# Binding a tryptophan-bearing surface of a bacterial protein

A tryptophan stands out on the mostly helical surface studied here, which belongs to a bacterial carboxymuconolactone decarboxylase family protein. An 87-residue minibinder was edited against this site, with each trial built on and compared with the best design so far, called the working design. All structures and effects came from computation, and none was measured experimentally.

Target sequence: MLRLKYWAVAPEAVKLMMTLNAYVEQSSIEASLRHLVKLRVSQINGCAYCVDLHSHEALRDGENSQRLHCLTVWHETELFTPRERAALAYAESITRISDTHVPDEDYDQVARYFNDLELVDLTLTISTMNAWNRMAISFRKPVAERRSTQATQTQT

Starting binder: DDADDEVERMLKLVEANIKNGGDEERVLRLFKDFFEFMRDNKGDLFNGYDPYQKAYVYFHDFLKENPDLGDSDPKVKEIIKIIKKIF

In silico complex, binder last:
């Protein structure tokens, strides 16, 4: 159950987050990759609201459902390109930063597939998603159960 | 899906009118229409929290930038009433 409507309590703070997010959405990183990265970060952090939202957004934008089902185990599949695999490894390393400190191996691998601007934008994509996850988890933002057969019968 | 598409369309319309300096009455009408649609269709939305949160933040920012529209304004009061019924 939602603990606090943080967007209503501190709308100016949420607006700043939304502004930074808007830059990310127009950045050098292609939309399909941003969807994968945001979803993977959300899975690692355990943000159910964010997983539900970003998996749906990916599907609406044409992402393959098999790739989404296998995203938690991307390492064990050949469903993702070398560029995507590098970004996913980097996203995992950054999300677990207190454990990893993003070692040279992780950075050198991602730097093979992304130029300098892309590296900054990818890092921001990952960082902003972590920030949104923390807000949603901390304040218990809920996932609404959807019912495909719930018809609203209007008795007029 | 159709409800989600309509919510997204309405939200983009609000954004555009704020950015392009749309007049106060038009922007308030767009907010009212958006929040009424959400109130009436929340059961058909995939994710009502995301567009609601965005619209709430936009509404608050709009009122801050237009101080003559304080909480006592009749149209603002009406919109706040609708907002409270959604979530």

## The third helix and outlying positions

Trial 1 combined D50H, Q53E and F87D. Binder Gln53 had packed against target Trp7 and Val14 and hydrogen-bonded to Lys141, while binder Asp50 and Phe87 made backbone hydrogen bonds to target Tyr49 and Lys5, respectively. Predicted binding improved, and the edits were kept. Glu53 and Asp87 formed salt bridges with target Lys141 and Lys5, and His50 added contact with target Leu53. Pairing acids with lysines plausibly helped, although no edit was tested alone.

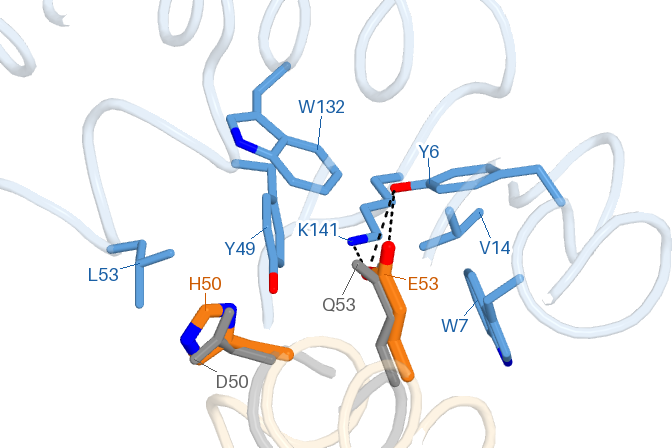
Q53E and D50H are shown near target Trp7, Tyr49, Leu53 and Lys141, with old side chains gray, new ones orange and target residues blue. Throughout, dashed lines are the polar contacts of just the one model drawn; only those that persist from model to model count as bonds in the text.

Trial 2 introduced D1S, Y49Q and D61I. In the binder, Asp1 had lacked a steady partner, Tyr49 lay against target Leu2, Trp7 and Pro142, and Asp61 paired with target Lys15. The modelled interaction got stronger, and this became the working design. Ser1 stayed free and Gln49 only grazed the surface, but Ile61 settled against target Pro11 and Glu12. Nonpolar packing there may have outweighed the loss of an exposed salt bridge.

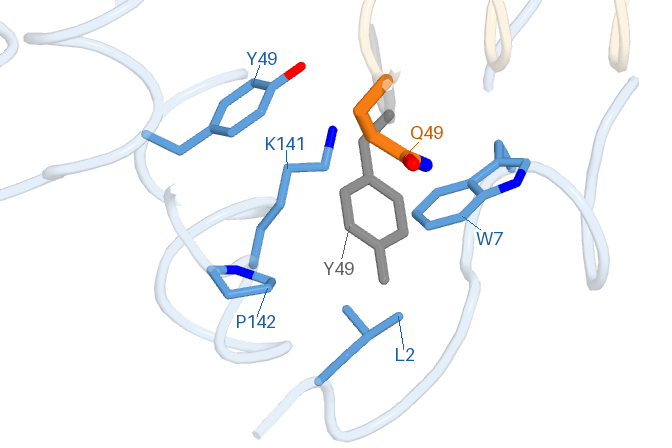
Y49Q is shown beside target Leu2, Trp7, Tyr49 and Pro142.

Trial 3 tested E25Q, at a second-helix position without stable target contact. Predicted binding was essentially unchanged, and the edit was dropped. Gln25 also stayed clear of the target, which probably explains why its charge mattered little.

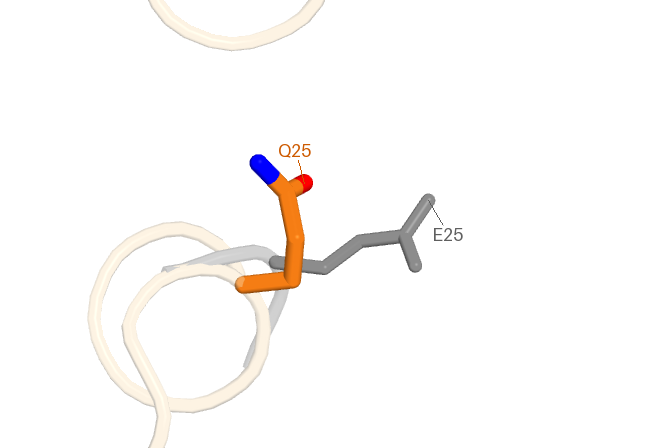
E25Q is shown with no target residue close enough to draw.

## The charged contacts

Trial 4 made E8K, E53V and H60Y. Binder Glu8 and Glu53 had paired with target Arg60 and Lys141, and binder His60 rested on target Pro11. Predicted affinity was lower, so the working design stood. Lys8 placed a positive charge near the arginine, Val53 kept target Trp7 but lost the salt bridge, and Tyr60 found no lasting partner. Poorer charge matching was a likely cause.

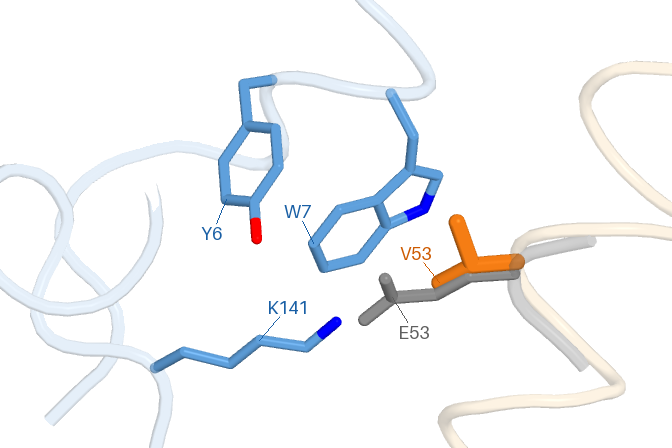
E53V is shown with target Tyr6, Trp7 and Lys141.

Trial 5 comprised D4E, E8D, K54E and Y58N. Binder Asp4 had made no steady contact, Glu8 paired with target Arg60, and Lys54 and Tyr58 touched target Met18, the tyrosine also reaching Lys15. The result was a predicted gain, and all four were carried forward. The longer Glu4 reached target His56 and Arg60, Asp8 and Glu54 kept their predecessors' contacts, and Asn58 hydrogen-bonded to target Lys15. New hydrogen bonds and a more negative binder may both have suited this site's many basic residues.

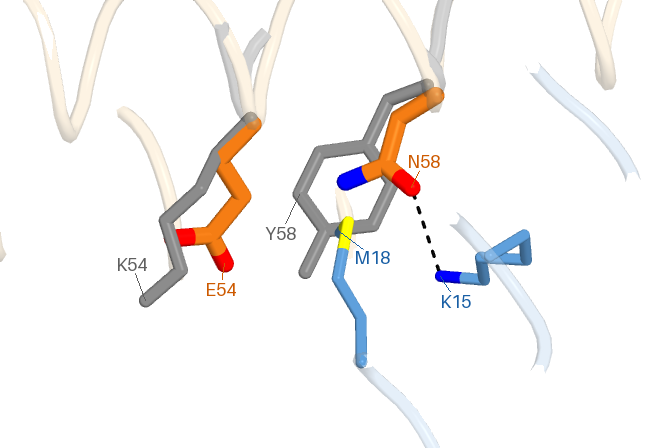
Y58N and K54E are shown against target Lys15 and Met18.

Trial 6 applied D5T, E53Q and E54D to binder acids that had contacted target Arg60, Lys141 and Met18, respectively. A large predicted loss followed, and the set was discarded. Thr5 lost the arginine, Gln53 exchanged a salt bridge for a hydrogen bond, and Asp54 still touched the methionine. Neutral polar groups apparently could not replace the charge pairs.

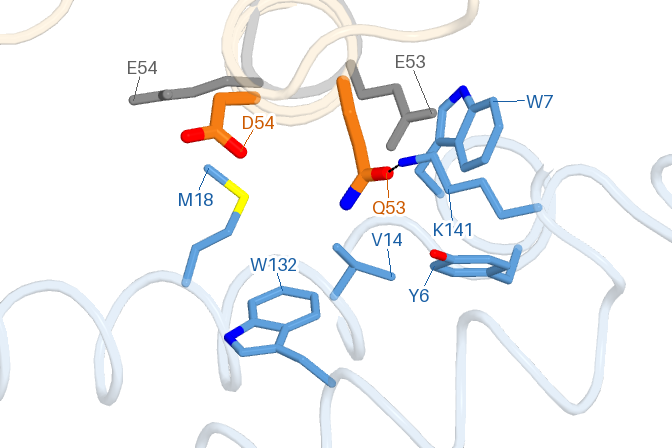
E53Q and E54D are shown near target Trp7, Met18 and Lys141.

## The loop and the neighbouring helix face

Trial 7 joined E4D, F46G and E53M. Binder Glu4 had hydrogen-bonded to target His56, Phe46 lay against target Asp52, His56 and Arg146, and Glu53 paired with target Lys141. The modelled interaction became much weaker, and nothing was kept. Asp4 and Gly46 scarcely reached the target, and binder Asn47 lost its contacts. Met53 packed among target Tyr6, Trp7 and Trp132, which seemingly could not offset the lost charge and loop packing.

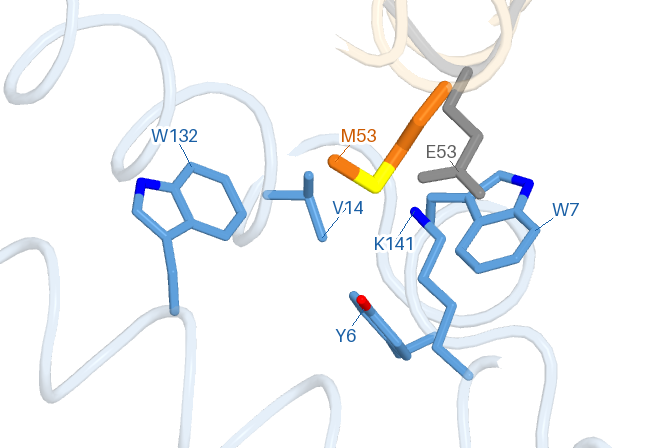
E53M is shown among target Tyr6, Trp7, Trp132 and Lys141.

Trial 8 tested F46W, E53K, Y56F and I61V. Besides Phe46 and Glu53, this replaced binder Tyr56, on target Trp7 and Ala8, and binder Ile61, on target Pro11, Glu12 and Lys15. Predicted binding was sharply reduced, and the variant was set aside. Phe56 and Val61 preserved their contacts and Trp46 hydrogen-bonded to target His56, but binder Asn47 disengaged. Lys53 could not pair with target Lys141, making charge reversal a likely contributor.

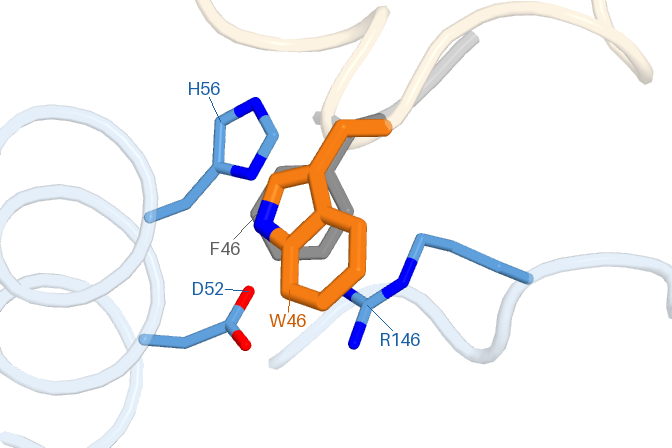
F46W is shown with target Asp52, His56 and Arg146.

Trial 9 brought together F46Y, H50L and E53M, again altering Phe46 and Glu53, along with binder His50, which had contacted target Tyr49 and Leu53. Predicted affinity was far lower, leaving the working design in place. Tyr46 gained hydrogen bonds to target Asp52 and Arg146, but Leu50 lost the backbone hydrogen bond and Met53 the salt bridge. Those losses may have dominated.

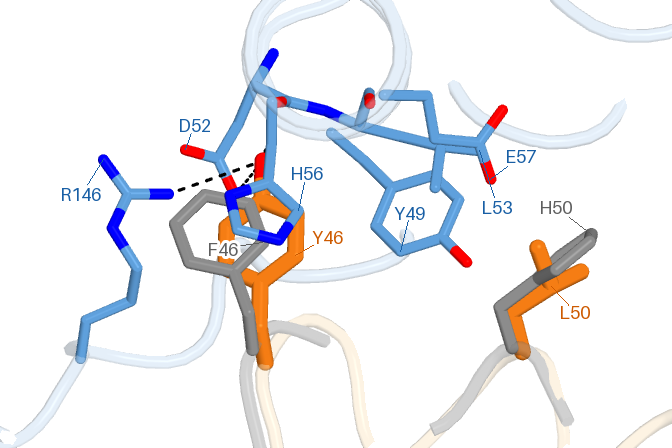
F46Y and H50L are shown near target Tyr49, Asp52, Leu53 and Arg146.

Trial 10 made the single edit N47P. Binder Asn47 had hydrogen-bonded to target Tyr49 and packed against it and Leu53. The edit was predicted to weaken binding and was not retained. Pro47 merely brushed target Ala144 and Arg146. Proline cannot donate a hydrogen bond and restricts the backbone, either of which could have unsettled the loop.

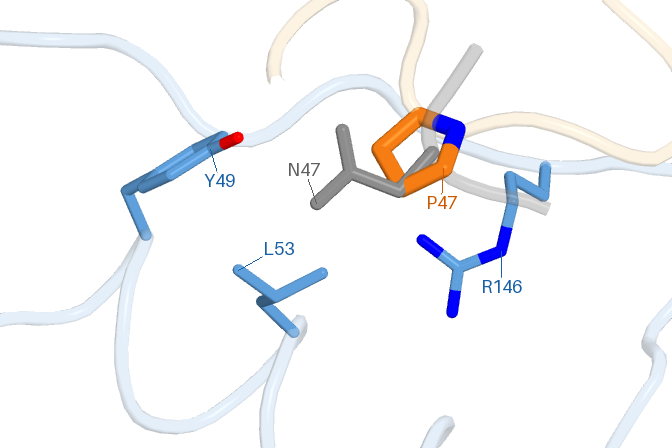
N47P is shown beside target Tyr49, Leu53 and Arg146.

Trial 11 combined F46M, E53Q and Y56L, replacing the binder's ring on target His56, its acid at target Lys141 and its ring on target Trp7. The predicted loss was large, and the edits were rejected. The binder could not be placed reliably, so new contacts were unknown. Removing aromatic packing and a charge together may have left too little to orient it.

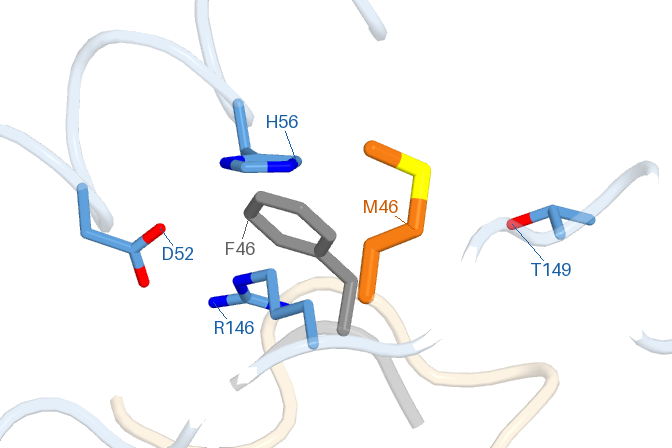
F46M is shown with target Asp52, His56, Arg146 and Thr149.

## The helical patch and its rim

Trial 12 introduced E4K, E53K, E54K and I61F. The binder's three glutamates had contacted target His56 and Arg60, Trp7 and Lys141, and Met18, respectively, while Ile61 lay by target Pro11. Modelled binding was much weaker, and the working design remained. No trustworthy arrangement emerged, although repulsion between the added lysines and the target's basic residues was plausible.

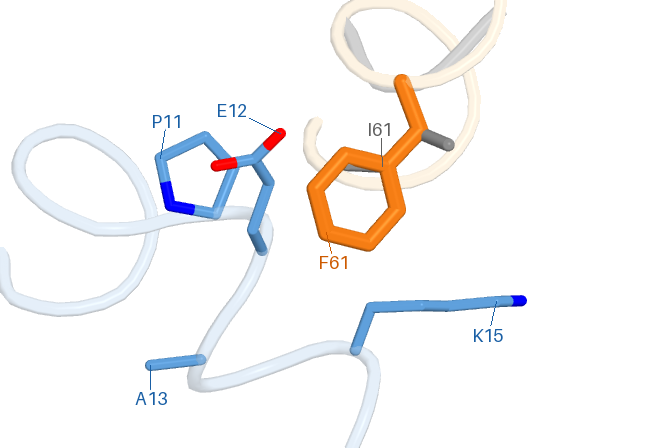
I61F is shown near target Pro11, Glu12 and Lys15, with the variant laid onto the earlier design's pose.

Trial 13 made D5W, D44Y, Q49F and N58Y. Binder Asp5 and Asp44 had paired with target Arg60 and Arg147, Gln49 skimmed the surface, and Asn58 hydrogen-bonded to target Lys15. Predicted affinity fell steeply, and the edits were dropped. All the new rings except Trp5 found packing partners, but those salt bridges, that hydrogen bond and the contacts of binder Asn47 disappeared. Bulk seemed a poor substitute for polar pairing.

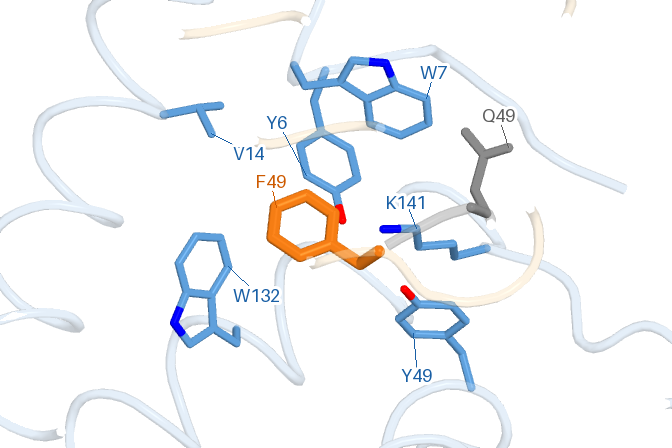
Q49F is shown near target Trp7, Tyr49 and Lys141, with the old binder laid onto the new pose.

Trial 14 tested P51R, at a third-helix proline with no steady target contact. The edit was predicted to strengthen binding and was adopted. Arg51 sat near the like-charged target Arg60, so its own contacts did not explain the gain. Binder Phe46 left target Asp52 for Leu53, Glu57 and Arg60, while binder Glu4 lost its hydrogen bond. Removing the proline may have let the loop settle differently.

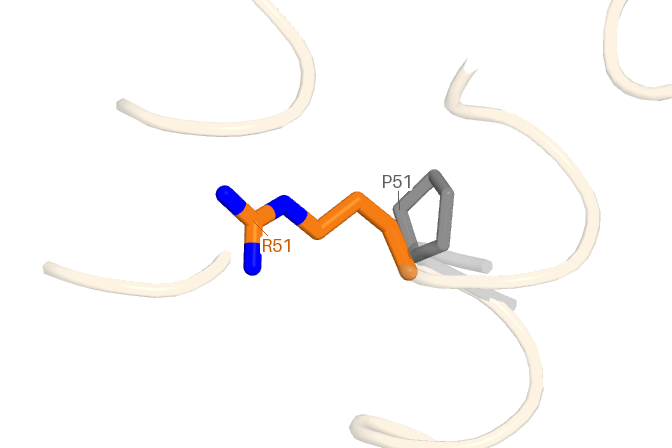
P51R is shown with no target residue near enough to draw.

Trial 15 applied D8W, N47D and V57W. Binder Asp8 had paired with target Arg60, Asn47 by now made only glancing contact, and Val57 nestled among target Trp7, Pro11, Val14, Lys15 and Met18. Predicted binding was greatly reduced, and the set was discarded. Trp8 lost the salt bridge and Asp47 remained peripheral. Trp57 no longer reached target Trp7 or Val14, and binder Glu54 and Asn58 lost contacts, suggesting that the ring was too large.

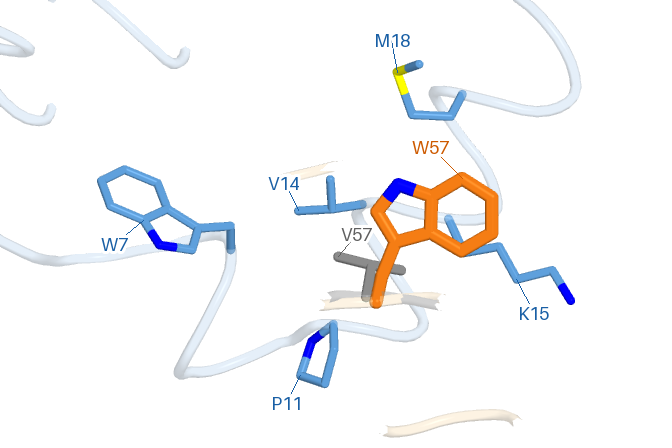
V57W is shown among target Trp7, Pro11, Val14, Lys15 and Met18.

Trial 16 comprised Y56N, V57N and D87L. Binder Tyr56 and Val57 had covered the patch around target Trp7, and Asp87 paired with target Lys5. The variant gave a large predicted loss and was not kept. Its placement was too uncertain to assign contacts, but polar asparagines probably suited this largely nonpolar patch poorly.

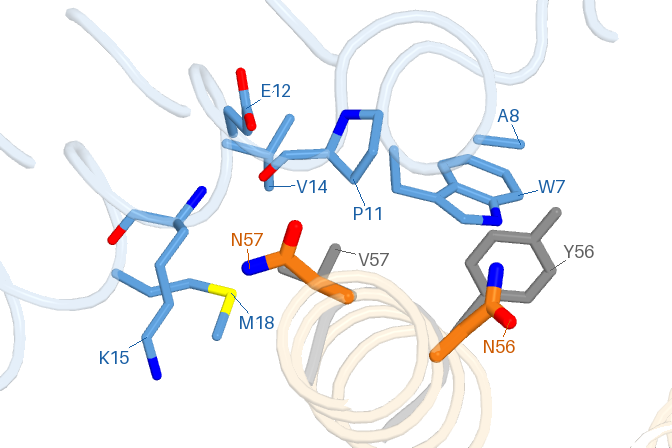
V57N and Y56N are shown near target Trp7, Ala8, Val14 and Met18, with the variant laid onto the earlier design's pose.

## The whole interface

The best design was that of trial 14, which also carried the edits of trials 1, 2 and 5. Its interface was confidently modelled, and its predicted binding was far stronger than the starting binder's.

Final binder: SDAEDEVDRMLKLVEANIKNGGDEERVLRLFKDFFEFMRDNKGDLFNGQHRYEEAYVNFHIFLKENPDLGDSDPKVKEIIKIIKKID

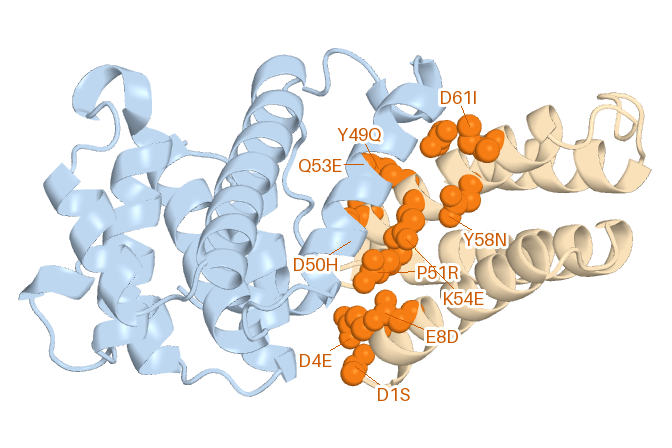
The final complex is shown with the target pale blue, the binder pale orange and side chains that differ from the start as orange spheres.

The predictions favored a compact nonpolar residue at binder position 57 and an aromatic one at 56, both against target Trp7. Beside them they favored Glu53, paired with target Lys141. Every variant that replaced this glutamate fared worse, although always with other edits present. Around the binder's loop, they favored Phe46 and His50, arginine over proline at 51, and asparagine over proline at 47. Only these last two preferences rested on isolated edits.

At the rim, the favored design placed acids at binder positions 8, 44 and 87, opposite target Arg60, Arg147 and Lys5. Binder Asn58 met target Lys15, and binder Ile61 and Lys64 met target Glu12. The predictions generally argued against replacing interface acids with lysines, trading rim salt bridges for aromatic bulk, and putting oversized or polar side chains on the nonpolar patch beside the target's tryptophan.